Antibody substitutions against ribosomal protein eL31

The binder covers a surface of strands and flanking helices, where exposed hydrophobic side chains lie among lysines and arginines. It belongs to large ribosomal subunit protein eL31 from the TACK group of archaea, and the binder is an antibody Fv. All structures and binding effects here are computed, and none is an experimental finding.

Target sequence: MSESKLDEIIFTVPLWKAYRTGRYRRAKKAILVLKEEILKRLKEDEGRIVIDQKLNQRIWARGIRKPPRKLLVKLRKQEDGKILVTLP

Starting antibody: VH: QVQLVQSGAEVKKPGSSVKVSCKASGGTISNYLISWVRQAPGQGLEWMGWILPIENIKNYAQKFQGRVIITADESSNTAYMELNSLKSEDTAVYYCAKDLWNWDSPDYYDSGLAFDIWGQGTMVTVSS VL: DIVLTQTPLSLPVSLGDQASISCRSSQSFVFSPAFVELHWYLQKPGQSPKLLIYKASNRASGVPDRFSGSGSGTDFTLKISRVEAEDLGVYFCSQSYQYSSLTFGAGTKLELK

Co-folded model of the target and the binder:
């Protein structure tokens, strides 16, 4: 089935706050920062954010200490109300 | 001050290809979301695709999928749009345009895909 | 694709007049009310388009405050409080609700009576 393109948006998510934590935790923090920034942008307090495997791999690609400082991501609302986050 | 300067006008035969260049000055093209938009004589604007070179992300309009190739070369600070299998309907002015947002900006990016800097346009004429 | 319908297609004015241009979208964006992705451009004869308003109501840099944008859902409006000679040309709305399917309205020609 074809998915409506109006269910998808893109925007840039800053992840620089992950660099405030110790360098051995940066990639893990970057995932938390990503989820937090998405909820802020959508003006939602308790949305369920699901990060796809390719995006997760992109965050870890240069090791635990060097996550990206920002990402352009695509968001899609799923039927169950979750928000799937992927690379564009 | 950022500027986009495009290659000169071209006359092409049906079935051939054209490659239009878009050179950036006053900034680094890898940090720009560059879009290509065309305008047939006396008509409106038609979006073709965009590229974000630093992340190697591209999107093409469905109408041009399979015929358009958008690339960027960091060493020459130049973006390119190649349109293959040209038809007379492809006669238009082709513009490159930069999104308001820059990857290297410290400001938060709010993706608008709203183009604040435009090249001067390149006329491509397809005739037999 | 989202179709943008502009009205009027031609708008004759005298200098100093107030002008109002409408853009209607075939679909509304429902992902989040925080995202409004409707933009306005002016194209003068022989020139590239120039961004005037982004995200319905934000003036681009260097755009005079006589230009204002408003609207939500499917109905959007560009207003010029006092038309000047430099404002003449063709106005386009555009949408980027779908990042891979950007579209433009057909244009509104603002011209002298």
């Amino acid at each position: 089935m074809s998915e409506s393109k109006l269910d998808e948006i893109i925007f840039t998510v800053p992840l620089w706050k992950a660099y405030r934590t110790g360098r051995y935790r940066r990639a893990k923090k970057a995932i938390l920062v990503l989820k937090e920034e998405i909820l802020k942008r959508l003006k939602e307090d308790e949305g369920r954010i699901v990060i796809d495997q390719k995006l997760n791999q992109r965050i870890w690609a240069r090791g635990i200490r060097k996550p990206p400082r920002k990402l352009l991501v695509k968001l899609r609302k799923q039927e169950d109300g979750k928000i799937l986050v992927t690379l564009p | 001050q950022v500027q986009l300067v495009q290659s000169g006008a071209e006359v092409k035969k049906p079935g051939s290809s054209v490659k239009v260049s878009c050179k950036a000055s006053g900034g680094t093209i890898s940090n720009y979301l560059i879009s290509w938009v065309r305008q047939a004589p006396g008509q409106g604007l038609e979006w073709m695709g965009w590229i974000l070179p630093i992340e190697n992300i591209k999107n093409y309009a469905q109408k041009f999928q399979g015929r358009v190739i958008i690339t960027a070369d960091e060493s020459s600070n130049t973006a390119y749009m190649e349109l293959n299998s040209l038809k007379s309907e492809d006669t238009a002015v082709y513009y490159c345009a930069k999104d308001l947002w820059n990857w290297d900006s410290p400001d938060y990016y709010d993706s608008g895909l709203a183009f604040d800097i435009w090249g001067q346009g390149t006329m491509v004429t397809v005739s037999s | 694709d989202i179709v943008l319908t502009q009205t009027p297609l031609s708008l004759p004015v005298s200098l100093g007049d107030q002008a109002s241009i409408s853009c209607r979208s075939s679909q509304s964006f429902v992902f989040s009310p925080a995202f409004v992705e409707l933009h306005w451009y002016l194209q003068k004869p022989g020139q590239s388009p120039k961004l005037l308003i982004y995200k319905a109501s934000n003036r681009a840099s260097g755009v005079p405050d006589r230009f204002s944008g408003s609207g939500s859902g499917t109905d959007f409006t560009l207003k010029i409080s006092r038309v000047e000679a430099e404002d003449l040309g063709v106005y386009f709305c555009s949408q980027s609700y779908q990042y891979s399917s950007l579209t433009f309205g057909a244009g509104t020609k603002l011209e002298l009576k």

H: and L: mark heavy- and light-chain residues, numbered sequentially along each chain rather than by an antibody scheme. Residues without a prefix are the target's. Each variant is built on, and compared with, the running best, initially the starting antibody.

1. What happens with H:I57→R, H:S111→N and L:F31→V? Result: the variant scores below the start. It cannot be placed reliably on the target. Originally H:I57 rests on P88, H:S111 grazes the surface, and L:F31, in CDR-L1, nestles among D7, I9, L42 and L75 through K77. Valine probably fills that site poorly, though any of the three could be responsible.

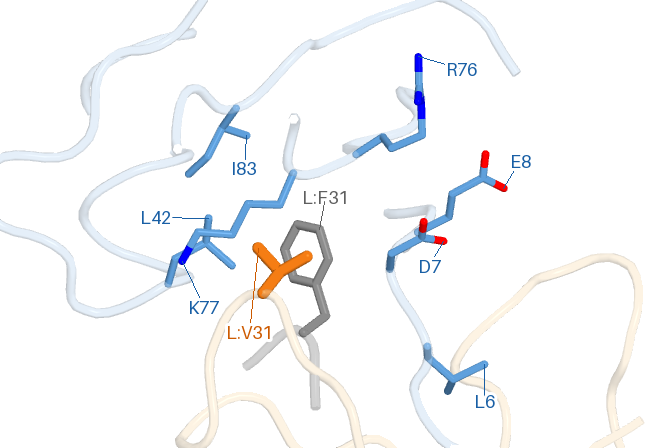
L:F31→V near L42, R76 and K77, with the old side chain gray, the new one orange and target residues blue. These views use one predicted model apiece and draw its polar contacts as dashes; some don't hold up in repeat predictions, and the text doesn't count them.

2. How do H:W101→Y and H:L113→V fare in CDR-H3? Result: they are predicted to weaken binding. The starting tryptophan lies against T12, while the leucine just brushes I10. Both replacements are smaller and may cover less surface, but the new arrangement is uncertain.

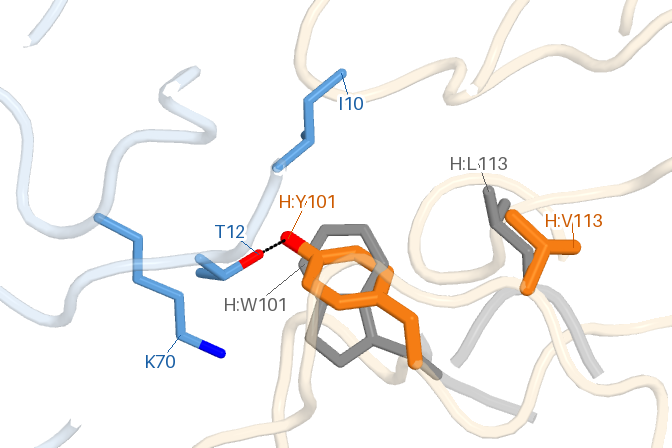
H:W101→Y and H:L113→V with I10, T12 and K70.

3. What about a charge reversal, H:D110→K, together with H:F115→L? Result: the variant scores about level with the start. The salt bridge from H:D110 to R41 disappears, and H:115 makes no lasting contact either way. L:Q98 gains a backbone hydrogen bond to E8, perhaps compensating, although some packing on L6 goes.

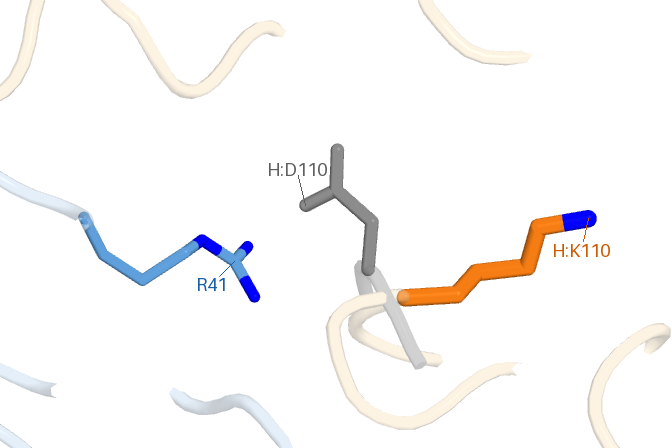
H:D110→K beside R41.

4. What follows from H:Y109→L and H:D110→E? Result: predicted binding is essentially unchanged. Glutamate keeps the negative charge and the bridge to R41. The tyrosine only skims T12 and R41, so leucine has little to lose.

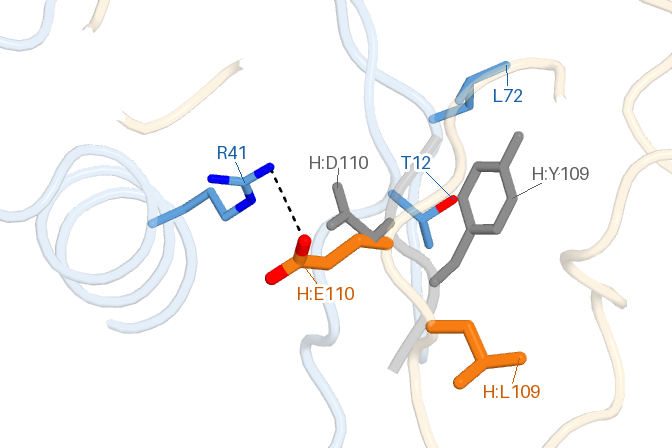
H:Y109→L and H:D110→E with T12, R41 and L72.

5. How does the antibody take H:Y108→S, L:A34→S and L:Y99→L? Result: it scores below the start. The original residues press against P14 and R41, K43, and I10, respectively. Removing two rings may cost too much packing, though no dependable structure emerges to show it.

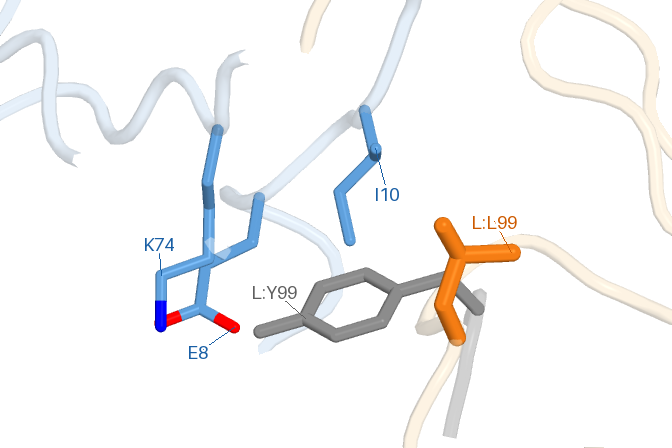
L:Y99→L near E8, I10 and K74.

6. And H:Y108→N paired with L:A34→Y? Result: this pair is predicted to weaken binding. Its position on the target is unresolved. Asparagine may be too polar to replace the ring on P14, or tyrosine too bulky beside K43.

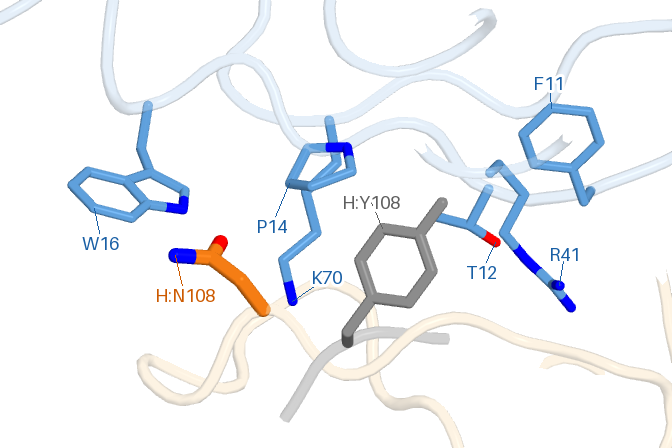
H:Y108→N near P14, W16 and R41.

7. Where do H:W103→I, L:Q27→V and L:S32→F lead? Result: the variant scores below the start. No trustworthy complex is obtained. In the starting one, H:W103 lies along K70 and L71, its backbone bonding to K70; L:Q27 meets L6, and L:S32 brushes L42. Losing the broad tryptophan surface is one possible cause.

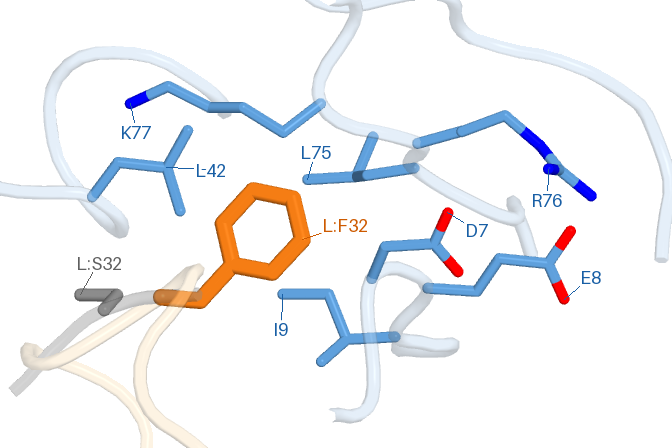
L:S32→F near I9, L42 and K77.

8. What comes of H:Y108→I, L:F35→E and L:S100→I? Result: the variant scores far above the start and becomes the running best, carrying all three forward. The antibody shifts on the target. H:I108 packs against W16, a natural hydrophobic partner, and L:I100 lies along E8, I9 and I10. L:E35 gives up the phenylalanine's contacts with I9, F11, R41 and L42, while H:D110 trades its R41 bridge for hydrogen bonds to T12. The gain may come from the whole rearrangement, and no single substitution can claim it.

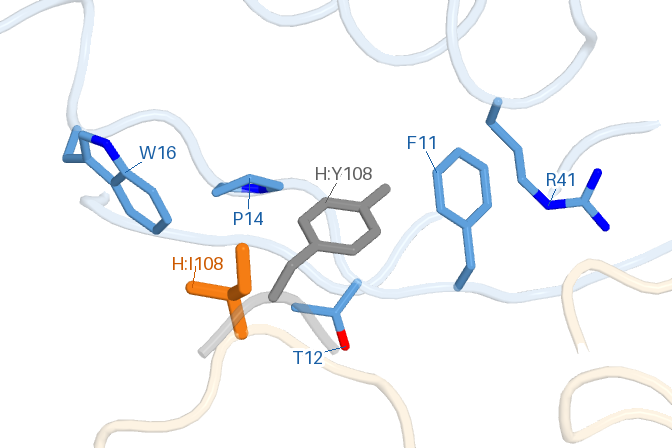
H:Y108→I with P14, W16 and R41.

9. What do H:D110→G, L:F29→N and L:Y97→V do? Result: they are predicted to weaken binding greatly. Glycine loses the hydrogen bonds to T12, and valine keeps L6 but no longer reaches I9. Asparagine swaps packing on L6 for bonds to the backbone of L6 and E8, apparently too little to offset the losses.

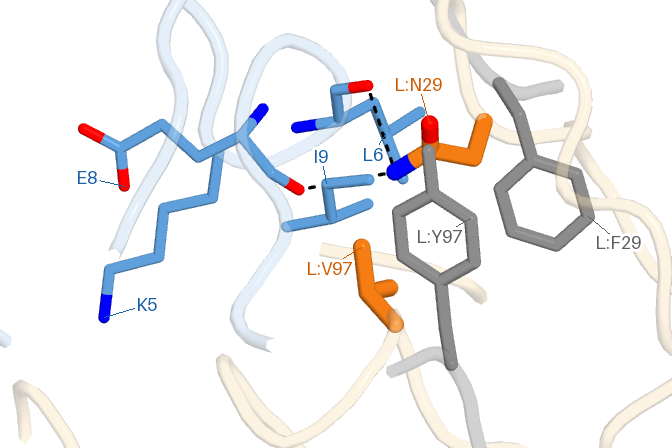
L:Y97→V and L:F29→N with L6, E8 and I9.

10. How about L:F31→Q, L:A34→D and L:I100→W? Result: the variant scores far below the running best. Its binding geometry is uncertain. Polar glutamine seems ill suited to the site L:F31 fills among I9, L42, L75 and I83. Aspartate also adds charge where alanine meets R41, and tryptophan may crowd E8 through I10.

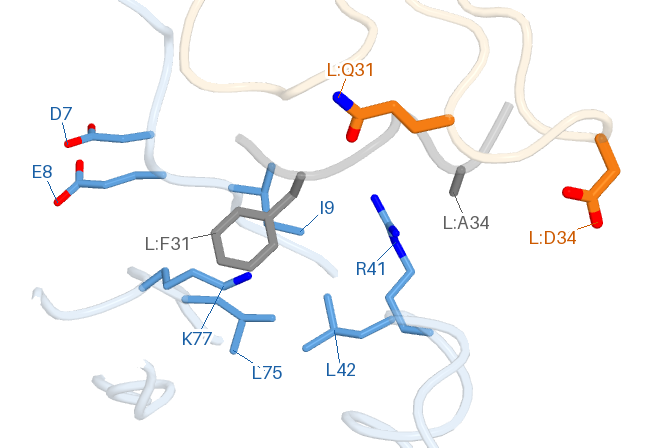
L:F31→Q and L:A34→D, laid onto the earlier design's pose, with I9, R41, L42 and L75.

11. What is the effect of L:F31→Y with L:Y99→A? Result: predicted binding weakens sharply. The model settles on no clear placement. An added hydroxyl may fit poorly in the hydrophobic site of L:F31, but alanine also removes the CDR-L3 ring that covers I10, F11 and L72.

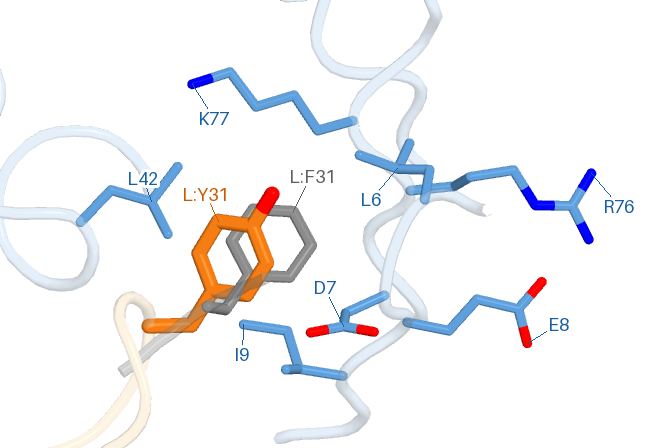
L:F31→Y near I9, L42 and K77.

12. Where does H:I108→R with L:A34→Y land? Result: it scores below the running best. Arginine loses the packing on W16 and finds no stable partner, while tyrosine meets R41 just as alanine does. The lost hydrophobic contact is the likelier cause.

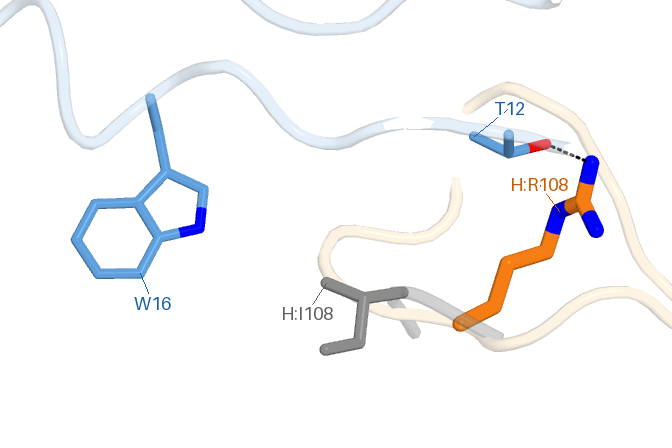
H:I108→R with T12 and W16.

13. What changes with H:D104→M and L:Y97→N? Result: the pair is predicted to weaken binding. Methionine only grazes K70 from a position that had no lasting contact. Asparagine hardly reaches L6 and E8, whereas tyrosine packs on L6 and I9, suggesting that the ring matters.

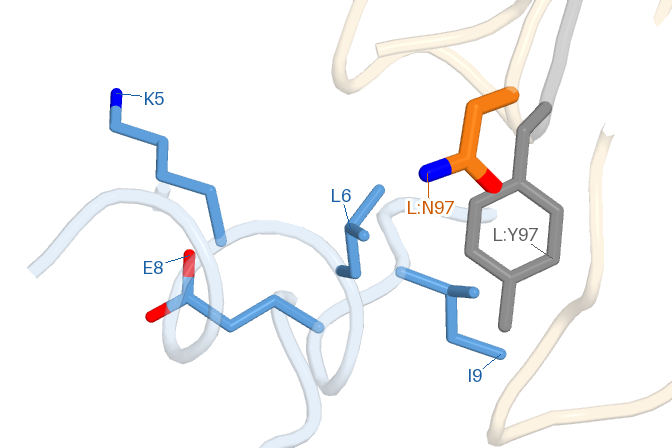
L:Y97→N with L6, E8 and I9.

14. How do L:Q98→G and L:I100→S play out in CDR-L3? Result: the variant scores above the running best and replaces it. Glycine surrenders hydrogen bonds to I10 and R41, but the restored serine bonds to the backbone of E8 and I10. H:L52 and H:W101 gain packing on L72. Smaller residues may let the loop settle against the strand, and the isoleucine from variant 8 proves dispensable here.

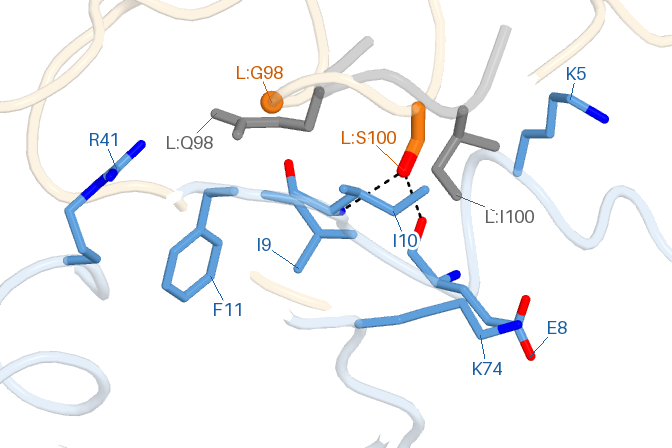
L:I100→S and L:Q98→G with E8, I9, I10 and R41.

15. What happens under H:D110→N, L:Y97→T and L:S100→D? Result: the variant scores far below the running best. No convincing complex forms in the model. Asparagine lacks the charge with which H:D110 once again pairs with R41, and threonine cannot match the tyrosine's reach across K5, L6, E8 and I9. Aspartate may also be unwelcome beside acidic E8.

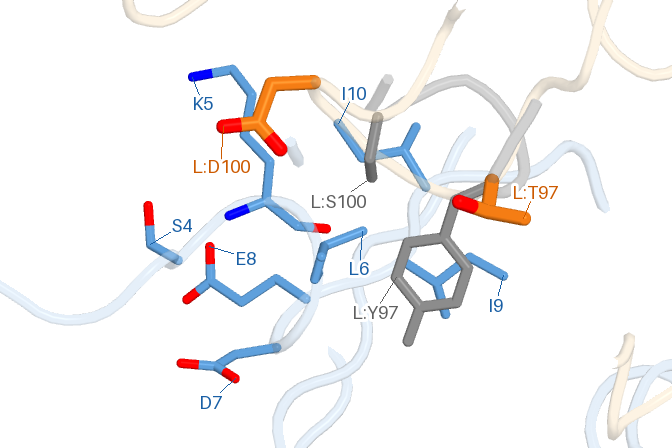
L:Y97→T and L:S100→D, laid onto the earlier design's pose, with L6, E8, I9 and I10.

16. What do H:L52→I, H:N59→D and H:W101→K bring? Result: they are predicted to weaken binding substantially. H:D59 gains a salt bridge to K5, but H:I52 scarcely reaches L72. Lysine replaces the tryptophan's packing on T12, K70 and L72 with a hydrogen bond to T12, and probably repels nearby K70. H:W103 loses its hold on K70 too.

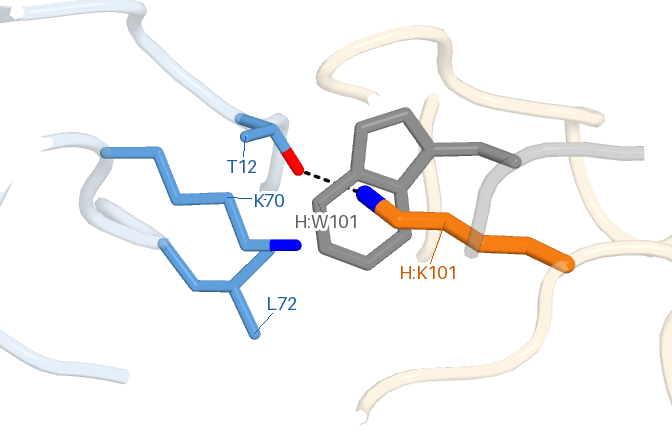
H:W101→K with T12, K70 and L72.

17. How do H:D104→L, H:D107→E and L:F29→Y compare? Result: the variant scores below the running best. Neither heavy-chain position makes much contact before or after, while the ring at L:29 moves from hydrophobic L6 to charged D7. H:Y109 also loses hydrogen bonds to E37 and K40, which may contribute, though the contacts do not explain why they break.

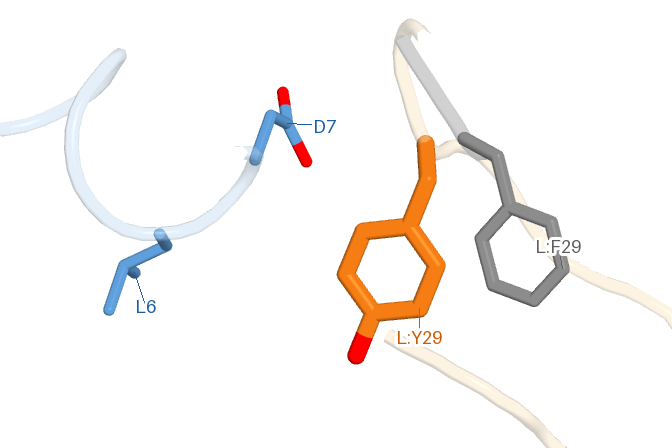
L:F29→Y with L6 and D7.

The overall best is variant 14, which scores far above the start and has a confidently modelled interface. It carries H:Y108→I, L:F35→E and L:Q98→G, with L:100 back to serine.

Final antibody: VH: QVQLVQSGAEVKKPGSSVKVSCKASGGTISNYLISWVRQAPGQGLEWMGWILPIENIKNYAQKFQGRVIITADESSNTAYMELNSLKSEDTAVYYCAKDLWNWDSPDIYDSGLAFDIWGQGTMVTVSS VL: DIVLTQTPLSLPVSLGDQASISCRSSQSFVFSPAEVELHWYLQKPGQSPKLLIYKASNRASGVPDRFSGSGSGTDFTLKISRVEAEDLGVYFCSQSYGYSSLTFGAGTKLELK

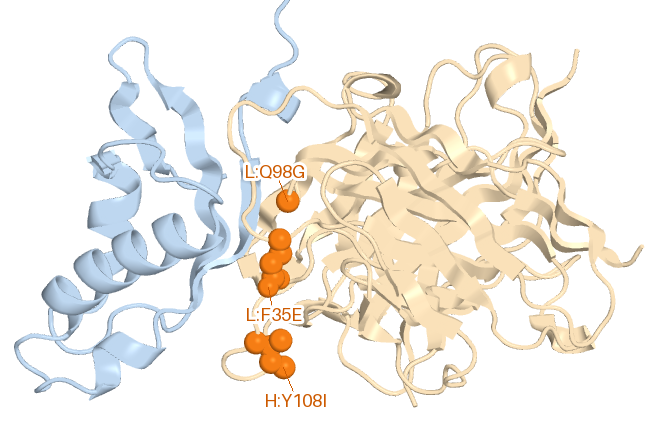
The whole final complex, with the target pale blue, the binder pale orange and side chains that differ from the start as orange spheres.

What does this target want? Every variant combines substitutions, so preferences at single positions are inferences. The predictions favor aromatic coverage of its hydrophobic patches: L:F31 among I9, L42, L75 and I83, L:F29 and L:Y97 on L6, L:Y99 on I10, and H:W101 and H:W103 around K70, with H:W50, H:L52 and H:I57 on L72.

They also favor small residues at L:98 and L:100, where serine can bond to the target's backbone, and alanine at L:34. Isoleucine at H:108 fares better than the polar or charged replacements tried, though it is not a main final contact. Acidic side chains complement the arginines: H:E55 pairs with R58, while H:D110 and L:E37 pair with R41. H:D110 also bonds to T12, and although replaceable in the starting pose, it looks worth keeping after the shift.

The predictions argue against shrinking the contacting rings of the final design, putting polar groups at L:31, and placing a positive charge next to K70.